Fitting a nanobody to ferrous iron transport protein A

How does a binder cover a greasy patch without stranding the charges around it? This site on ferrous iron transport protein A, from Burkholderiales, mixes leucine, valine, alanine and proline with arginines, a histidine and a glutamate. Burying the first group is generally favorable, while the second needs partners in exchange for the water it loses. Every structure and outcome here is computed, not measured.

The target sequence: MRPEVSVPVTLDDALLRQPLQVDGIDVTGAPPEWATWLSDIGFVPGERVMLLHRAAMGGDPLVARIGLSTFALRRAEAACIQVSVPAGA

The starting nanobody: EVQLQASGGGLVQAGGSLRLSCAASGSFVDIYERAWYRQSPGKERELVAKSEDVGTYYADSVKGRFTISNDAAKNTVDLQMNSLKPEDTAVYYCNADGIIELPGHFATSDVWGQGTQVTVSS

Backbone model:
């Protein structure tokens, strides 16, 4: 197995089309209500996630796939979503 | 509200070329996935070509003959079809996934165009 490119800490740092999983949500420095909102739309620990797109001007918003759903997120929202490379790839 | 309009279909002899064009009406903030599909009589719709930020996919049956491209000046996604064969005869559909701006937030939208007939005679 060859090493992959660097592993992101948050979804905002992810490479496009990199398979990832959600580790959790950290809203330090963000509105606390985003924790519930992000969890409600599907960003929960263990769920598969992938960054699909960064808008051309400023990289905001992003598009992410979470499970079978697709959401547009602001960078600040994506920065709250902690991610890692899934085990056993 | 965003709509797609496909054009450029028609009748052509085998070995000929056509260029399909797909124009978006309305305003995407950005388009992150663009595709052409086709459907022949009695068959399921199949992906022909797809363009994403990180790459392009072509069905094996069209590789080397078809090219998907974006024309930012015209806000279109095009399919250049060269070396056409009778088996390429189908209704061709364009598809786009993009970001739209709604009050206070962004959303994604998956939009399809009406089909355009391509007929390749032997």
């Amino acid at each position: 197995m060859r090493p992959e490119v660097s592993v992101p800490v948050t979804l905002d740092d992810a490479l496009l089309r990199q398979p990832l999983q959600v580790d959790g949500i950290d809203v330090t420095g963000a509105p606390p209500e985003w924790a519930t909102w992000l969890s409600d739309i599907g960003f929960v620990p263990g769920e598969r996630v992938m960054l699909l797109h960064r808008a051309a001007m400023g990289g905001d918003p992003l598009v992410a796939r979470i499970g079978l759903s697709t959401f547009a997120l602001r960078r600040a929202e994506a920065a709250c979503i902690q991610v890692s490379v899934p085990a056993g790839a | 509200e965003v709509q797609l309009q496909a054009s450029g279909g028609g009748l052509v002899q085998a070995g000929g070329s056509l260029r399909l064009s797909c124009a978006a009406s309305g305003s995407f903030v950005d388009i992150y996935e663009r595709a052409w599909y086709r459907q022949s009589p009695g068959k399921e719709r199949e992906l022909v070509a797809k363009s994403e930020d990180v790459g392009t996919y072509y069905a094996d049956s069209v590789k080397g003959r078809f090219t998907i491209s974006n024309d930012a000046a015209k806000n279109t996604v095009d399919l250049q079809m060269n070396s056409l064969k009778p088996e390429d005869t189908a209704v061709y559909y364009c598809n786009a996934d993009g970001i739209i701006e709604l009050p206070g937030h962004f959303a994604t939208s998956d939009v399809w165009g009406q089909g355009t007939q391509v007929t390749v005679s032997s």

Numbering runs sequentially along each chain, with no antibody scheme. Each mutant is made from and compared with the incumbent, the best design so far.

1. What does Y32->F do in the binder's CDR1? The mutant ranks about the same, so the incumbent stays. Phenylalanine lies against target H53 and V63 just as tyrosine does, which suggests that the ring makes the contact and the hydroxyl adds little.

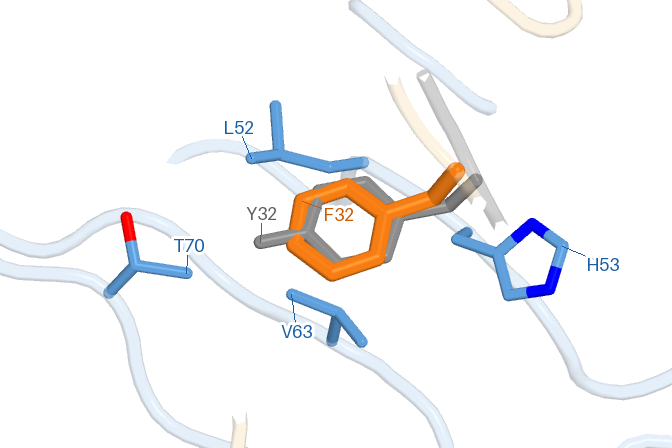
Y32->F near target H53 and V63, with the old side chain gray, the new one orange and target residues blue. The close-ups each come from a single predicted structure, whose polar contacts are dashed; the text follows the consensus of the predictions, so the two can differ.

2. What about Y32->L together with F106->V in CDR3? This mutant ranks far worse. In the incumbent, Y32 covers target H53 and V63, and F106 meets target P61 and R74. With both rings replaced by smaller aliphatic groups, no reliable binding geometry emerges. Lost surface is a plausible cause, though either change could be responsible.

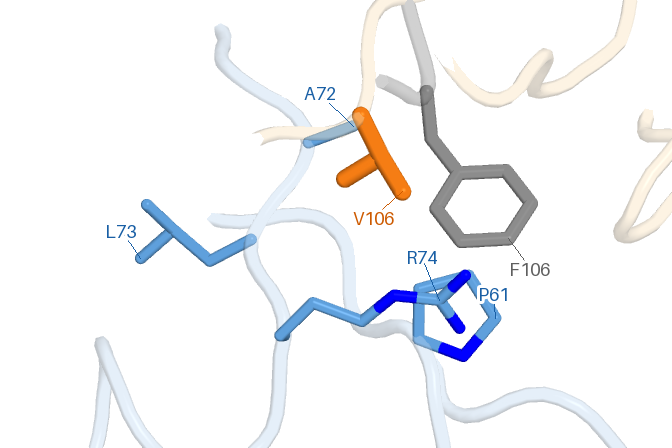
F106->V beside target P61, A72, L73 and R74.

3. How does D53->E, one extra methylene in CDR2, fare? The modelled interaction gets weaker. Glutamate, like aspartate, touches target L16 and H53 and hydrogen-bonds to that histidine, so the contacts do not explain the drop. Perhaps the longer chain pays more to hold the same arrangement.

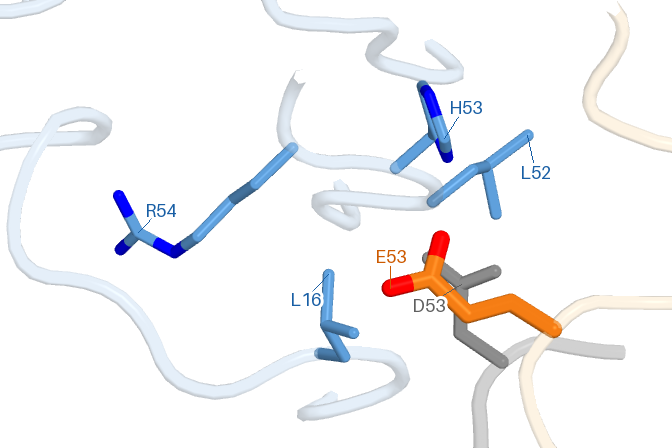
D53->E among target L16, L52, H53 and R54.

4. Where do D53->S, V54->P and G104->R lead together? They rank worse. Serine gives up the aspartate's contacts with target L16 and H53, making a backbone hydrogen bond with target R17 instead. Proline keeps the valine's contact with R17 but leaves L16. Binder position 104 only grazes target R74, before and after. The CDR2 losses seem the likelier cause, but nothing separates the changes.

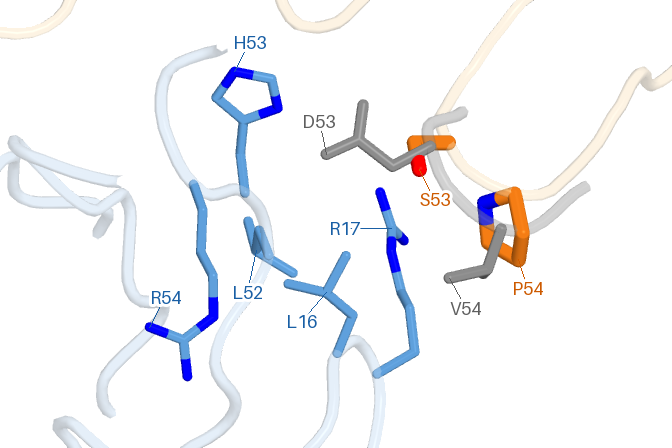
D53->S and V54->P near target L16, R17 and H53.

5. What follows from E33->R in CDR1, E52->D in CDR2 and T108->K in CDR3? The mutant ranks far worse, and cannot be placed on the target with confidence. The incumbent's E33 and E52 both form salt bridges with target R17; one now has its charge reversed and the other is shortened. Lysine also brings a charge to where threonine meets nonpolar target V63 and A72. Any of these could hurt.

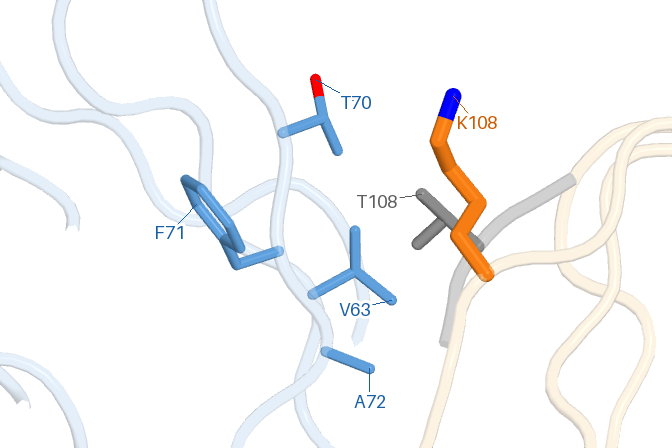
T108->K facing target V63, T70, F71 and A72.

6. What happens with D30->E in CDR1 and T108->V? The modelled interaction gets stronger, and this mutant becomes the incumbent. Glutamate keeps the hydrogen bonds to target H53 and the A56 backbone, while its packing moves from H53 to A55. Valine, with a methyl in place of threonine's hydroxyl, keeps target V63 and A72 and adds T70. Binder E52 stops lying against target R17 but retains its salt bridge. Better reach at 30 or a greasier surface at 108 could account for the gain.

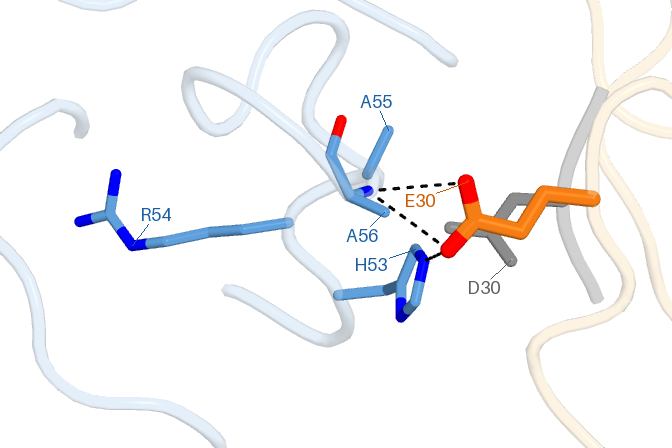
D30->E beside target H53, A55 and A56.

7. How about E30->L, Y32->R and F106->N? The combination ranks far worse and yields no dependable complex. Leucine's side chain cannot make the glutamate's hydrogen bonds, arginine puts a charge where a ring covers target H53 and V63, and asparagine offers a polar group to target P61. Each looks like a mismatch, but their shares are unknown.

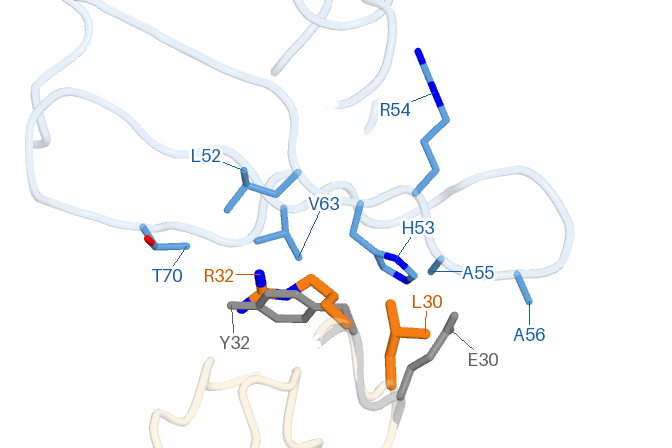
E30->L and Y32->R laid onto the earlier design's pose, near target H53, A55, A56 and V63.

8. What if CDR3 takes I99->V and V108->L? The modelled interaction gets much weaker. Binder position 99 keeps target P61 but trades V63 for A72, and leucine at 108 adds target F71 to the valine's contacts. Binder E30 now touches target P61 and binder F106 touches target D60, yet E30 loses its hydrogen bond to the target's A56 backbone. Even conservative changes can apparently disturb the fit, and new contacts need not compensate.

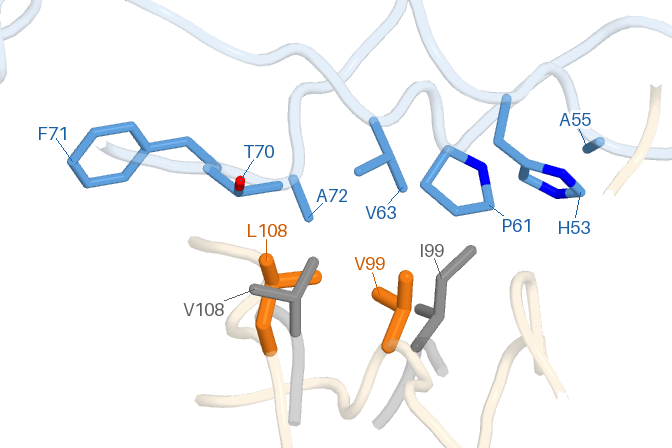
V108->L and I99->V near target P61, V63, T70, F71 and A72.

9. What comes of E30->D with Y32->R? This pair ranks far worse, with no trustworthy placement on the target. Aspartate at 30 already hydrogen-bonds to target H53 and A56 in the starting design, so suspicion falls more on the arginine, which replaces the ring against target H53 and V63. That is an inference, since the arginine is never tried alone.

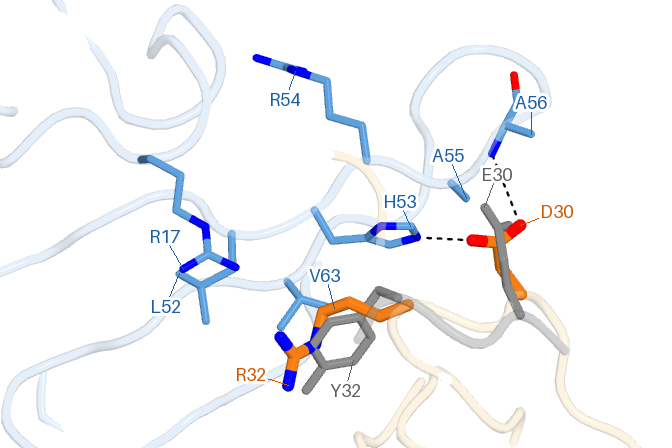
E30->D and Y32->R near target H53, A55, A56 and V63.

10. And Y32->K with E52->S? The mutant ranks far worse, and its position on the target is uncertain. Lysine replaces the flat ring beside target H53 and V63 with a flexible, charged chain, while serine cannot keep the salt bridge to target R17. The result does not tell us which loss matters more.

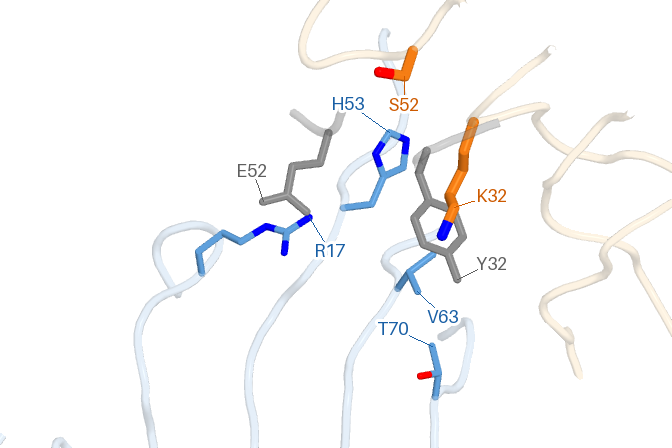
Y32->K and E52->S near target R17, H53 and V63.

11. How does D53->E fare now that the binder carries E30 and V108? Once more the modelled interaction gets weaker. Glutamate still touches target L16 and hydrogen-bonds to target H53, but this time it no longer packs against the histidine. The same result in two backgrounds suggests that the shorter acid fits this spot better.

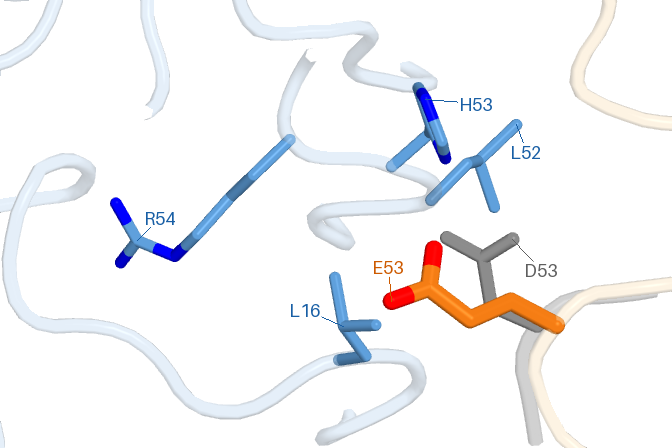
D53->E beside target L16, L52, H53 and R54.

12. What does F106->P do on its own? It ranks better and gives us a new incumbent. Proline keeps the contact with target P61 and adds A72. Next door, binder H105 now rests against the target's helical W37 and E77, hydrogen-bonding to the latter. Proline restricts the backbone, so it may shape CDR3 in a way that presents its neighbor to the target.

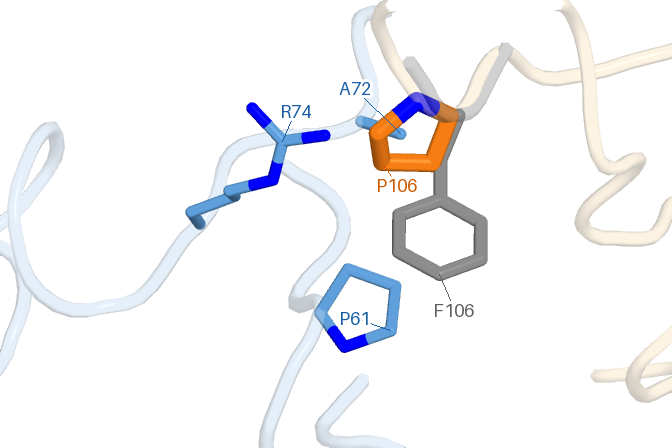
F106->P beside target P61, A72 and R74.

13. What about E52->Y, G98->F and H105->R together? The modelled interaction gets stronger, and all three changes are carried forward. Arginine stays against target W37, replaces the histidine's hydrogen bond to E77 with a salt bridge, and hydrogen-bonds to the A72 backbone. It leaves target R74, which binder P106 now touches. Tyrosine lies against target R17 in place of the salt bridge, and CDR3 position 98 has no lasting target contact either way. The arginine's bonds are an appealing explanation, but no mutant isolates them.

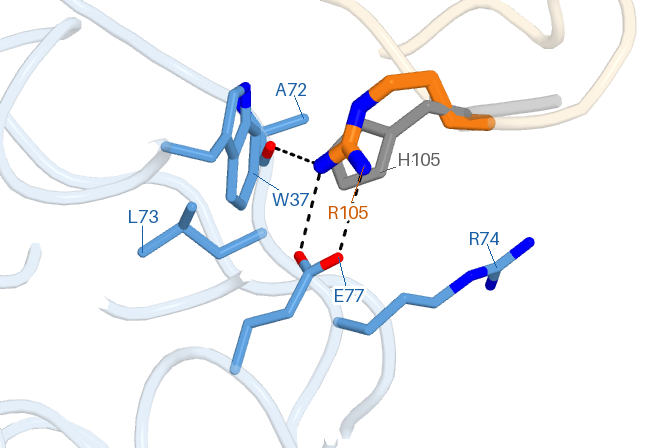
H105->R among target W37, A72, R74 and E77.

14. Where do E30->M and D53->Q take the design? It ranks far worse, and the binder shifts on the target. Methionine touches target H53 but loses the glutamate's hydrogen bonds and its contact with A55. Glutamine keeps the aspartate's contacts and adds a hydrogen bond to the backbone of target R54. Both acids near the histidine are gone, which may loosen the anchoring despite that new bond.

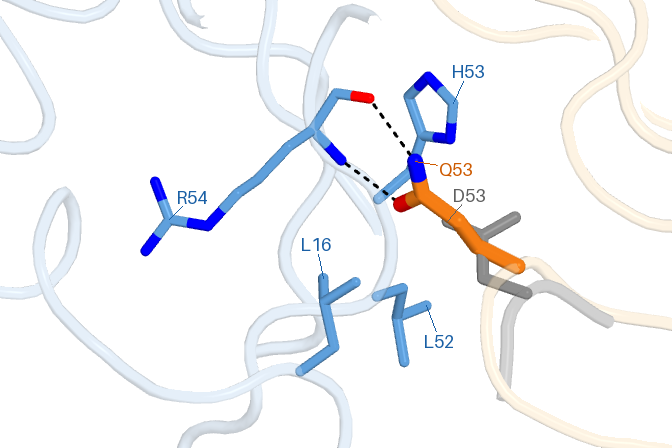
D53->Q near target L16, L52, H53 and R54.

15. What is the effect of Y32->W with R105->F? The mutant ranks far worse, and no convincing complex is predicted. Tryptophan may be too bulky for the tyrosine's place against target H53 and V63. Phenylalanine could in principle lie against target W37, but its side chain cannot supply the arginine's bonds to E77 or the A72 backbone. Either problem might suffice.

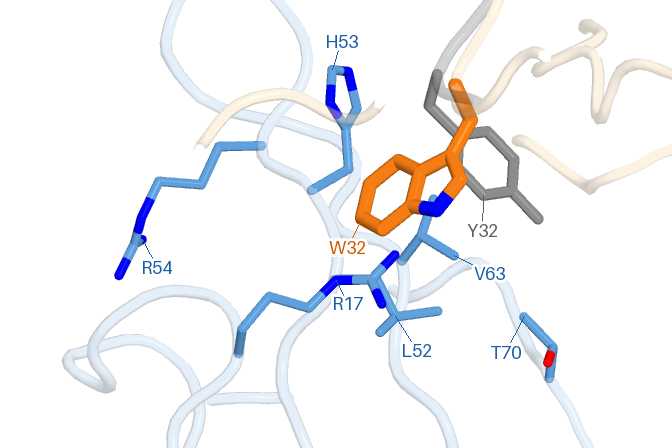
Y32->W laid onto the earlier design's pose, near target H53, V63 and T70.

16. What happens when Y32->S accompanies D53->H? The pair ranks far worse, leaving the binding geometry unresolved. Serine is probably too small to cover target H53 and V63, and histidine puts a bulkier ring where the binder's aspartate meets target L16 and H53. Both changes affect partners of the same target histidine, and their effects cannot be separated.

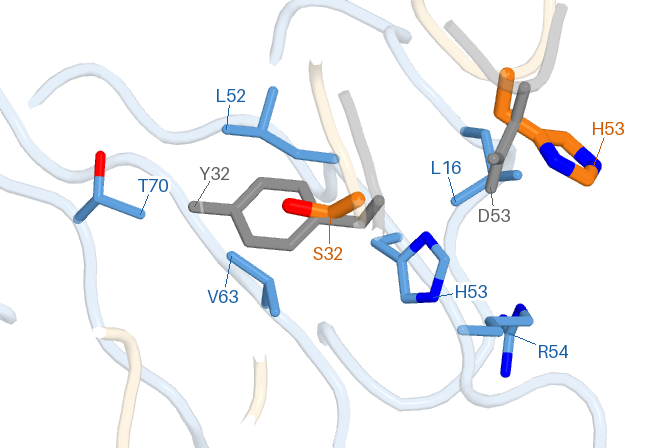
D53->H and Y32->S near target L16, H53 and V63.

17. What does L102->G do in CDR3? The ranking is essentially unchanged, and the incumbent stays. Neither leucine nor glycine makes a persistent contact with the target, so this side chain appears to contribute little to the modelled interaction.

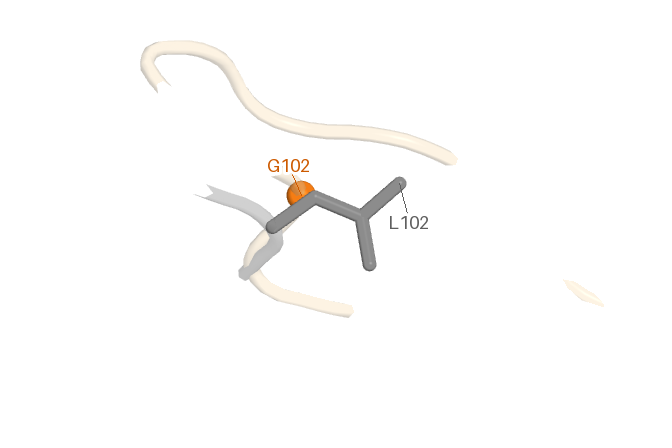
L102->G, with no target residue close enough to be drawn.

18. What about P106->L? The modelled interaction gets much weaker. Leucine touches the same target residues as proline: P61, A72 and R74. However, binder R105 loses its bonds to target E77 and the A72 backbone, and binder E30 loses its bond to A56. New contacts from binder V29, E30 and D53 to target P61, H53 and the R54 backbone, respectively, do not compensate. With phenylalanine also ranking below proline, the likely lesson is that this position works through loop shape.

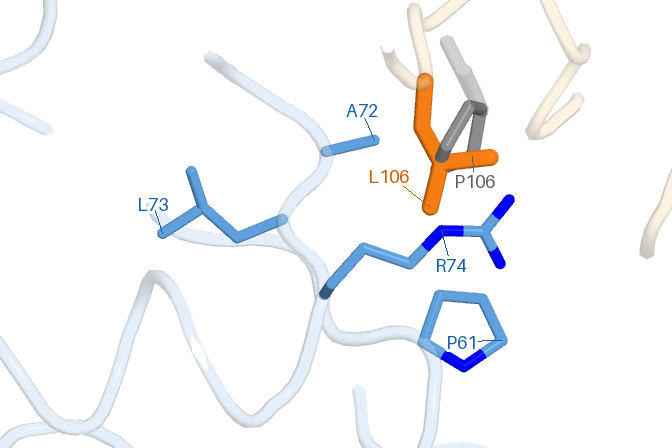
P106->L beside target P61, A72, L73 and R74.

The best design overall is mutant 13, which carries D30->E, E52->Y, G98->F, H105->R, F106->P and T108->V. It ranks far better than the start, and its interface is predicted with confidence.

The final sequence: EVQLQASGGGLVQAGGSLRLSCAASGSFVEIYERAWYRQSPGKERELVAKSYDVGTYYADSVKGRFTISNDAAKNTVDLQMNSLKPEDTAVYYCNADFIIELPGRPAVSDVWGQGTQVTVSS

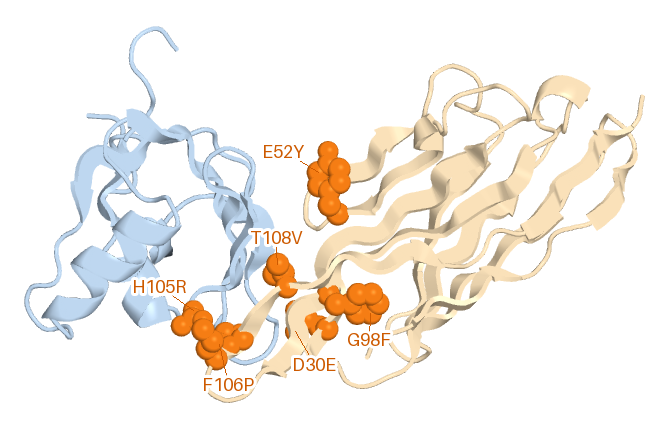
The whole final complex, with the target pale blue, the binder pale orange and the side chains that differ from the start as orange spheres.

So what does this target want? Around target H53, the predictions favor an acid at binder position 30 that also reaches the A56 backbone, a short aspartate at 53, and tyrosine or phenylalanine at 32. At target R17, the best design offers a salt bridge from E33 and packing from Y52 and V54. Over target P61, V63, T70 and A72, the predictions favor the nonpolar set I99, P106 and V108, with the proline apparently positioning R105 against target W37 and E77. Binder position 102 seems to matter little.

The clearest things to avoid, according to the predictions, are glutamate at 53 and leucine at 106, each tried alone. They also disfavor aliphatic, charged, small or oversized replacements at 32, removing the acid at 30, reversing the charge at 33, and resizing 99 and 108, though that evidence comes only from combined changes.